Interviewer: One charged side chain stands out on this face of the molybdopterin-dependent oxidoreductase from Streptomyces: an arginine on a strand that the binder's own strand runs alongside. Here are the two chains, each numbered from its first residue.
Target: MSRPNTAPHPTPAAAPAPTRTPAPASVPAGSFTLRGDVARPATLTVADLRRDWEQHRVEVVFDCATAGPQHHTFSGPLLREVATAARPRFDPARRKERSRFLIAVDGGDGHHALLSWAEIDADFGDAPVLLATRMDDRDLDGDGPQLVVPSDRCGARYVSAVTGIWIGSARLAAPLPSGT
Starting binder, a 93-residue minibinder: RWLPPSATRFSAEAPDLDDPAAISLSLSDGSGATLLDADPDRADLQYVLMRERRDGSVEITFRFRNPLIDQVVLLVRRRGGRLVAELLRARRR

Backbone model:
Amino acid sequence: MSRPNTAPHPTPAAAPAPTRTPAPASVPAGSFTLRGDVARPATLTVADLRRDWEQHRVEVVFDCATAGPQHHTFSGPLLREVATAARPRFDPARRKERSRFLIAVDGGDGHHALLSWAEIDADFGDAPVLLATRMDDRDLDGDGPQLVVPSDRCGARYVSAVTGIWIGSARLAAPLPSGT
Amino acid sequence: RWLPPSATRFSAEAPDLDDPAAISLSLSDGSGATLLDADPDRADLQYVLMRERRDGSVEITFRFRNPLIDQVVLLVRRRGGRLVAELLRARRR
């Protein structure tokens, strides 16, 4: 039974040579960080996702030219609800702030996808993107959650074994201070 | 656009909570024009989303890619040992 974009969980790239802390070695398989322009950053597990949010079930159907329709069932919370609990820092002085926020989702070997906040916001796209805790008959506790993007025709944004989610507005990164 | 309930005729063949994509749907407007006569091959189904309500009923959202109907939402509940489907809302493209 084929799955949308279930490529092997990639190994994270080594941190750059600066003395900055490398990617945390203490983030075990099955957990992920939620960070960025948020008031309540967190480290969460699949068990936390199952316990603390309403679970939705989505049956996803793709057309596949060679194999016909493909079916997978995923269960888990909506990304919007998990992300909302982190309290994104929408500036109340800017009415279009939600249309300028992005959500970057990383897997373990540098596999990643980008969503807009508006894509999943009920006032805009209202896409039922999940952080799935279960795929078909298999719980994902040992691997990490699966990003599920039911509105997509292809599976390229179905990031497996999520290790990190960043929420914020895009900005030009400041140069690193290298002894200046 | 959401369809007015009084102008919408709806039926669903034997709802199946284990395989909701196989539920056969029929939907027409007040003139009798067919908006959806769904089996999966004809409806261009995008996904099926299920949410259980507190009272044990199940809300099922169907999204389609077809040019007439974007979304159908059913409420399915058990009545006398049978599953019964009620149309909550439908949205045309």
Which arginine is it, and what meets it at the start?

Designer: It is the target's R57, in the strand H56, R57, V58, E59. The binder's M50, on strand 3, pairs with it through backbone H-bonds and lays its side chain against it. Next door, the binder's Y47 sits on the target's V58, P128 and P150, a greasy patch, while R51 forms a salt bridge with the target's E54. Everything we discuss, shapes and binding outcomes alike, comes from computation; none of it has been measured.

Interviewer: The first mutant is Y47F + M50E + R63Y. Is it a poorer binder than the starting design?

Designer: No, it is predicted to be a better one, so all three changes go into the current lead. F47 keeps Y47's contacts and adds the target's S151. E50 keeps the backbone pairing with R57 and adds a salt bridge. On strand 4, R63 touched nothing, whereas Y63 rests on P128. The pose also shifts, bringing the binder's Q71 and R91 to the target's D126. Opposite charges at R57 probably help, but the three changes came together, so none can claim the credit.

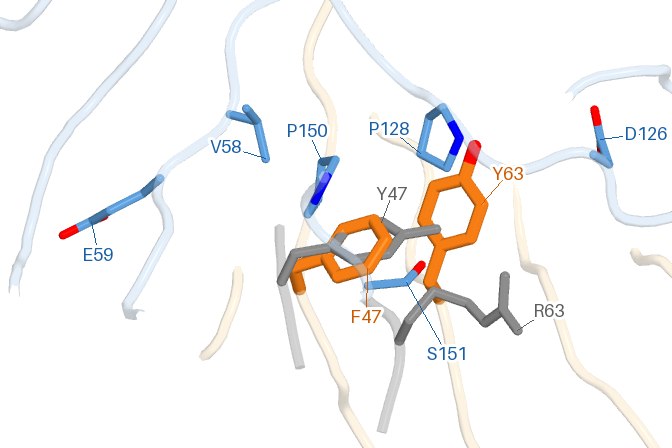
Y47F and R63Y in close-up, with the old side chains gray, the new ones orange, and target residues including V58, P128, P150 and S151 blue. Each close-up shows one of several predicted models, with close polar atoms joined by dashes; only those that persist from model to model count as bonds in the text.

Interviewer: Next, F47L + Y63K. If it were adopted, would it be worth keeping?

Designer: No, predicted binding declines sharply, and the current lead stays. L47 still touches P128 and P150 but loses V58 and S151. K63 stays against P128 and gains a salt bridge and a backbone H-bond with D126, while Q71 lets go of that same aspartate. Perhaps leucine, smaller and not aromatic, covers the greasy patch less well, though the pair doesn't separate the two changes.

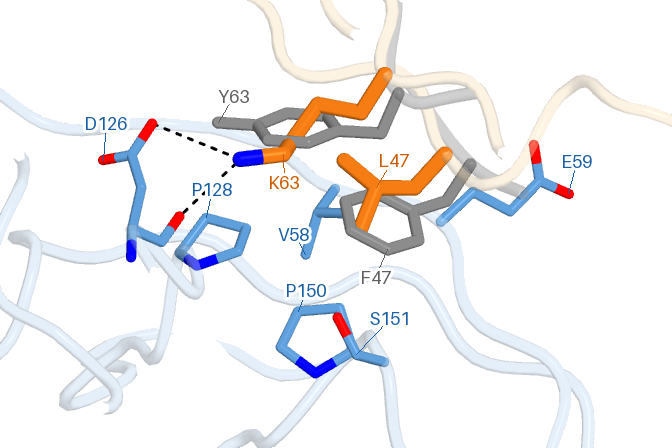
F47L and Y63K in close-up, near the target's V58, D126, P128, P150 and S151.

Interviewer: R54N + Y63A: is that likely to make the binder stickier?

Designer: No, it is likely to be much less sticky, so it isn't carried forward. Position 54 is in a loop and touches nothing with either residue. A63 gives up P128, and as the pose shifts, Q71 and R91 both lose D126. L49 trades H56 for V58 and P128, and V48 gains backbone pairing with E59, yet the prediction still falls. Alanine may simply be too small to reach the proline, but R54N can't be ruled out as a contributor.

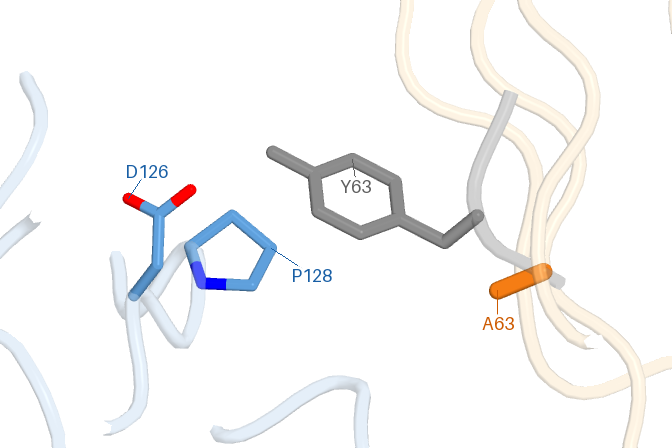
Y63A in close-up, with the target's D126 and P128.

Interviewer: Consider E50Q + Q71V. Does it raise, lower or preserve binding?

Designer: It roughly preserves it, by prediction, and the current lead stays as it was. Q50 keeps the backbone pairing with R57 but, being uncharged, has no salt bridge. V71, on strand 5, loses the H-bond to D126. L49 picks up V58, which may compensate, but the contacts don't settle why two losses cost so little.

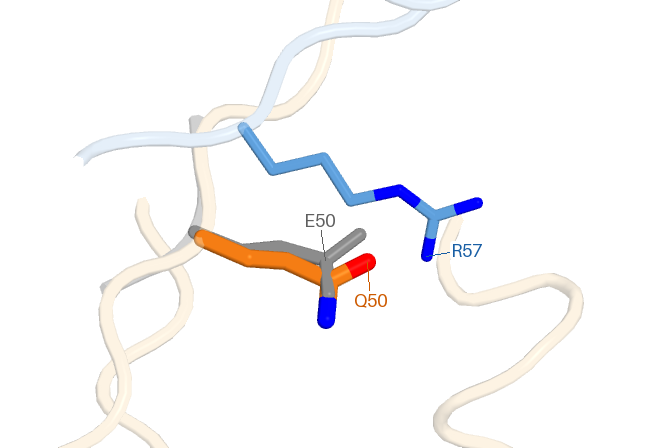
E50Q in close-up, facing the target's R57.

Interviewer: Now a single change, F47W. Which direction does binding move?

Designer: Downward, and by a lot, in the prediction; F47 stays. W47 holds on to P128, P150 and S151, reaches P4, and makes an H-bond to the backbone of P150. It loses V58, though, and the pose shifts. So the count of partners isn't the issue. My inference is that tryptophan is too bulky for this spot.

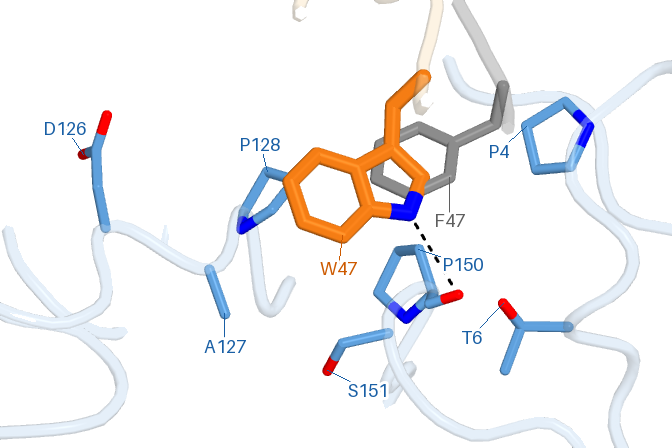
F47W in close-up, among target residues including P4, P128, P150 and S151.

Interviewer: V48R + E50T + Q71P. Is this mutant a poorer binder than the current lead?

Designer: Yes, a poorer one is expected, and it is set aside. R48 grazes R57, V58 and E59 just as lightly as V48 did. T50 keeps the backbone pairing but not the salt bridge, and P71 has no hold on D126. E50Q + Q71V lost those same two contacts at little predicted cost, so they don't explain the drop. Proline can disturb a strand, which is one possible reason, but the three changes can't be told apart.

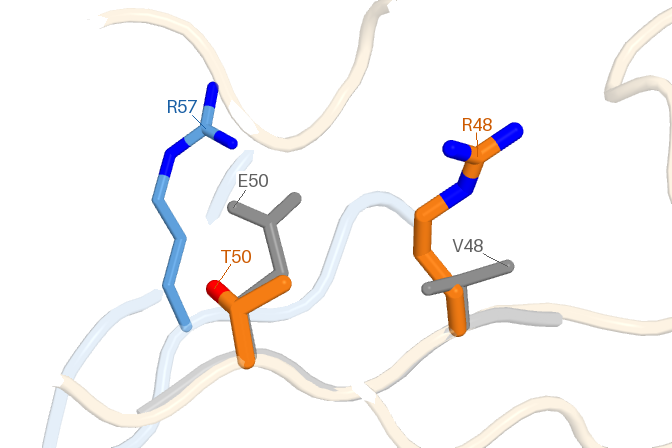
V48R and E50T in close-up, beside the target's R57.

Interviewer: Q71R comes alone. Would it be worth keeping?

Designer: Yes, predicted binding improves with it, and R71 joins the current lead. Q71 had an H-bond to D126. R71 makes a salt bridge with that aspartate, an H-bond to its backbone, and packs against it too. A positive charge facing a negative one is the likely reason, and here no other change shares the credit.

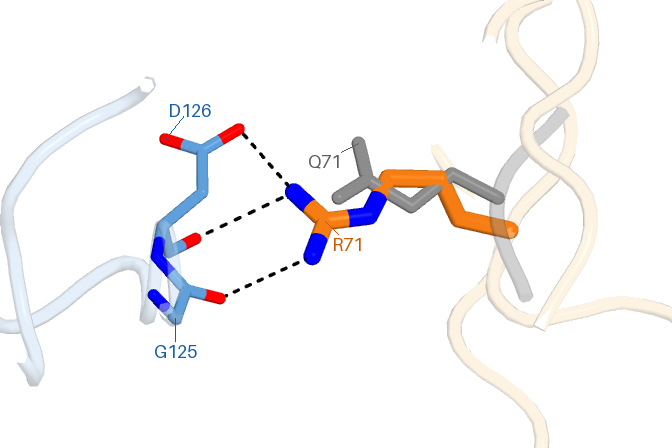
Q71R in close-up, next to the target's G125 and D126.

Interviewer: And W2L + F47Y, stickier or not?

Designer: Likely less sticky, so neither change is kept. W2, in a loop near the binder's start, only brushes D126, and L2 doesn't reach it. Y47 keeps all four of F47's partners: V58, P128, P150 and S151. The loss at position 2 is the only one visible, and it is small, so the contacts give a thin explanation.

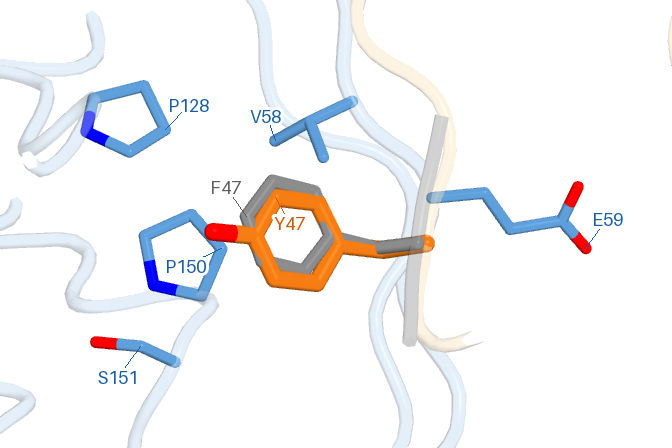
F47Y in close-up, with the target's V58, E59, P128, P150 and S151.

Interviewer: What about F47Q on its own: does it raise, lower or preserve binding?

Designer: It lowers it greatly, according to the model, and F47 remains. Q47 touches only P150; V58, P128 and S151 are gone. L49 gains V58, but R91 loses an H-bond to the backbone of F124. R65 also moves away from R153, a neighbor of like charge. A polar side chain probably suits this greasy patch badly.

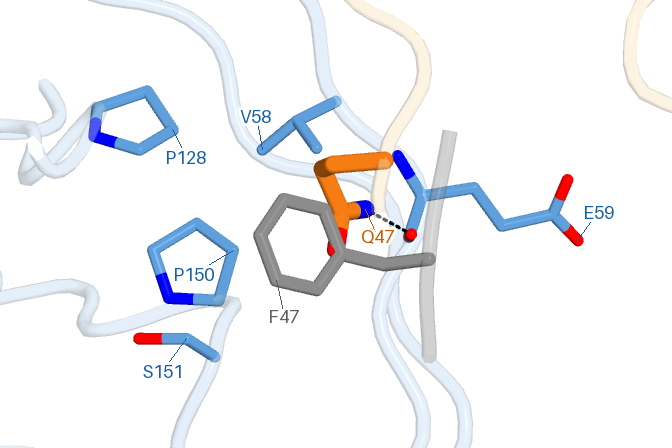
F47Q in close-up, facing the target's V58, E59, P128, P150 and S151.

Interviewer: D44N + I60A next. Which direction does binding move?

Designer: Upward, in the prediction, and both changes enter the current lead. Neither position, 44 in a loop or 60 on strand 4, touches the target before or after. The one gain is elsewhere: R65 now makes an H-bond to the backbone of S151. How the changes bring that about isn't visible, and nothing says which of them matters.

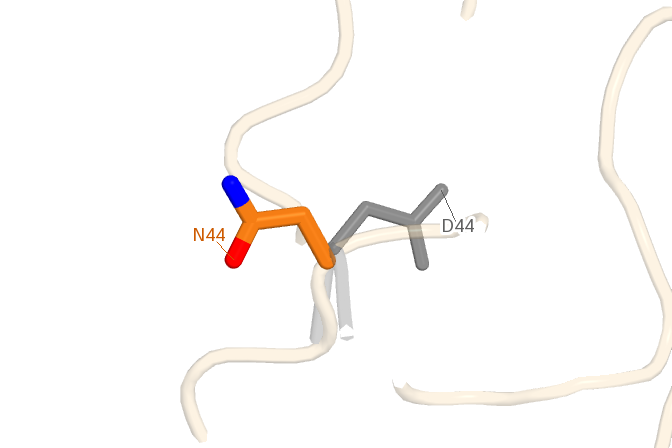
D44N in close-up, where no target residue lies close enough to be drawn.

Interviewer: R91F, a single change on strand 6. Is it a poorer binder than the current lead?

Designer: Yes, it is predicted to be poorer, and R91 stays. R91 has a salt bridge with D126, while F91 touches nothing on the target. R71 loses its H-bond to the D126 backbone as well. Phenylalanine has no charge to offer an aspartate, which likely accounts for the drop.

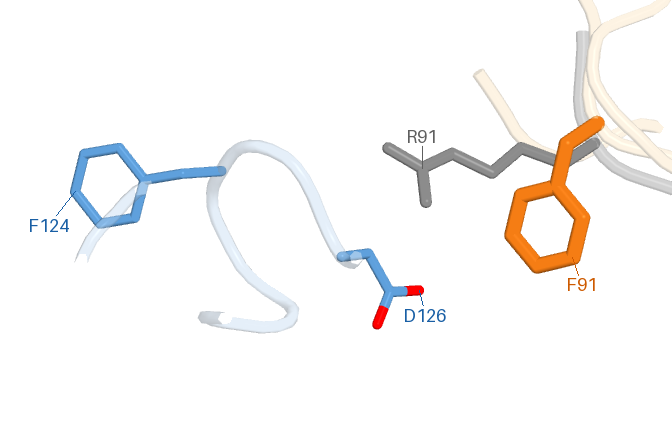
R91F in close-up, near the target's F124 and D126.

Interviewer: If F47L + R65Q were adopted, would binding gain from it?

Designer: No, a large decline is expected, and the current lead is unchanged. L47 keeps only P150 of F47's four partners. Q65, in a loop, loses both the H-bond to the S151 backbone and the packing on R153. It also removes a like-charge clash with R153, but that relief evidently isn't enough. Poorer cover of the greasy patch probably contributes; how much belongs to each change is open.

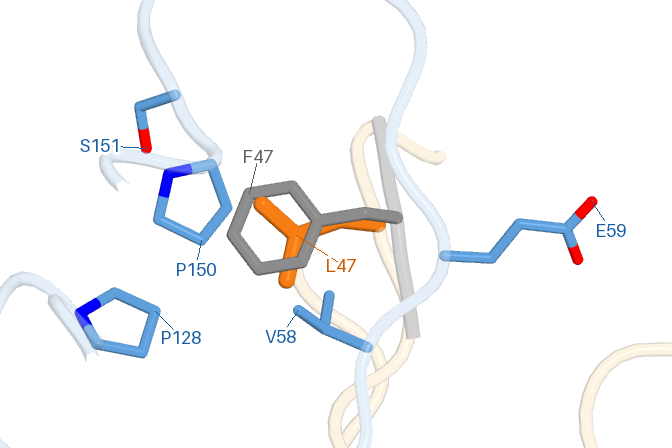
F47L in close-up, with the target's V58, E59, P128, P150 and S151.

Interviewer: Is Y63I + R91M likely to make the binder stickier?

Designer: No, likely less sticky, so it is not carried forward. I63 still rests on P128, as Y63 does. M91 leaves D126 without its salt bridge, just as F91 did. The lost charge pair is the likelier cause, though the loss of an aromatic ring at 63 could add to it.

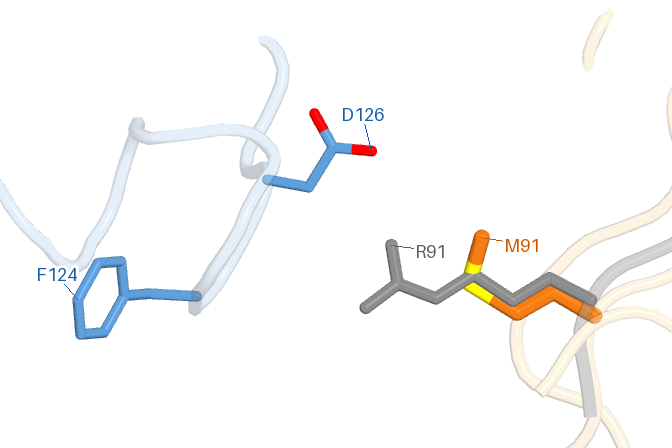
R91M in close-up, near the target's F124 and D126.

Interviewer: Consider F47R + V48K + E50T, three neighbors on strand 3. Up, down or level?

Designer: Well down, by prediction, and the current lead holds. The model can't settle on how this mutant would dock, so there are no new contacts worth reading. What is replaced is clear: F47's grip on the greasy patch, V48's light touch on the target strand, and E50's salt bridge with R57. Putting positive charge among V58 and the prolines is a plausible culprit, but the changes aren't separated.

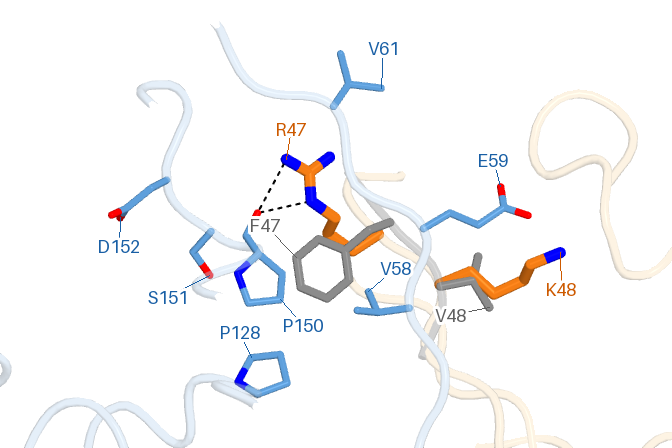
F47R and V48K in close-up, around target residues including V58, P128, P150 and S151.

Interviewer: S6D + E50S + L68R. Which way does binding go?

Designer: Downward, the model suggests, so all three are dropped. Positions 6 and 68 are in loops and touch nothing before or after. S50 keeps the backbone pairing with R57 but can't supply the negative charge for a salt bridge. That loss may matter, yet E50Q lost it too, in a pair that came out level, so the blame stays uncertain.

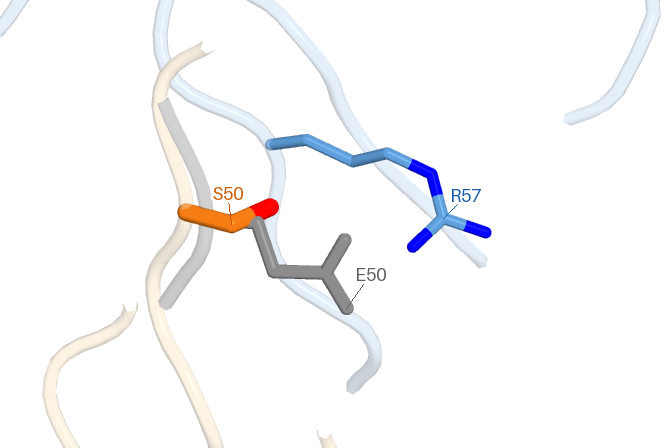
E50S in close-up at the target's R57, with the old binder laid onto the new pose.

Interviewer: F47Y, this time alone. Is it a poorer binder than the current lead?

Designer: No, a roughly equivalent one is predicted, and F47 stays in the lead. Y47 rests on the same V58, P128, P150 and S151, and L49 gains P128. Tyrosine keeps the aromatic ring, and its extra hydroxyl seems to be tolerated. That makes W2L the likelier source of the earlier drop, though the lead has changed a little since then.

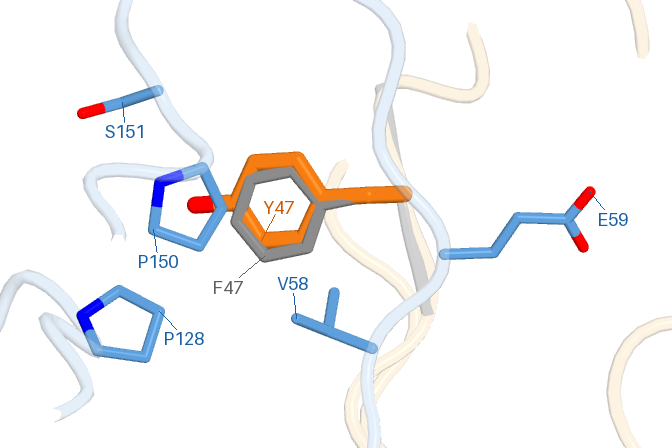
F47Y on its own in close-up, with the target's V58, E59, P128, P150 and S151.

Interviewer: So which design ends up best?

Designer: The current lead, carrying Y47F + M50E + R63Y + Q71R + D44N + I60A. It is predicted to bind far better than the starting design, and its modelled interface is a confident one.
Final binder: RWLPPSATRFSAEAPDLDDPAAISLSLSDGSGATLLDADPDRANLQFVLERERRDGSVEATFYFRNPLIDRVVLLVRRRGGRLVAELLRARRR

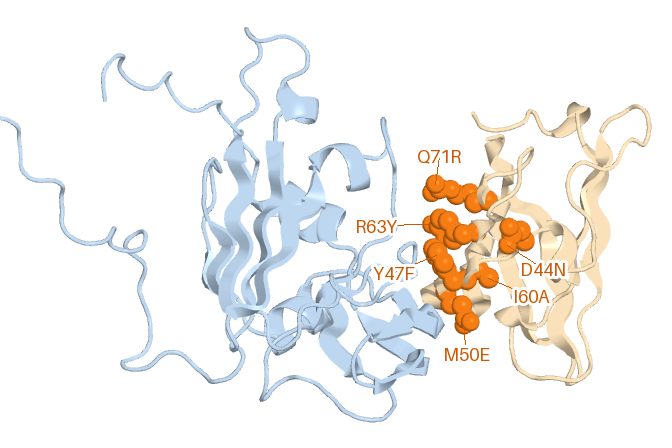
The whole final complex, with the target pale blue, the binder pale orange, and side chains that differ from the start shown as orange spheres.

Interviewer: What, then, does this target want from a binder?

Designer: The predictions favor a flat aromatic at 47, against V58, P128, P150 and S151. Phenylalanine and tyrosine come out level there. Tryptophan and glutamine each do much worse alone, and leucine and arginine appear only in mutants that fall badly.

Around D126 they favor positive charge. Arginine at 71 helps by itself, and losing it at 91 hurts by itself. R65 seems worth keeping for S151, but its only replacement came alongside F47L.

At 63, tyrosine on P128 is the safest choice. Alanine, lysine and isoleucine all sit in weaker mutants, each with a partner change. At 50, glutamate suits R57, though how much its charge matters is unsettled: glutamine came out level in a pair, while threonine and serine were in losing groups. The backbone pairing there survives in every mutant whose pose can be read.

L49 against H56, and R51 with E54 and H56, are part of the final interface but were never varied, so their worth is assumed. What to avoid, then, is a polar, charged or oversized side chain at 47, and an uncharged one at 91. And D44N + I60A is a reminder that positions away from the target can matter for reasons the contacts don't show.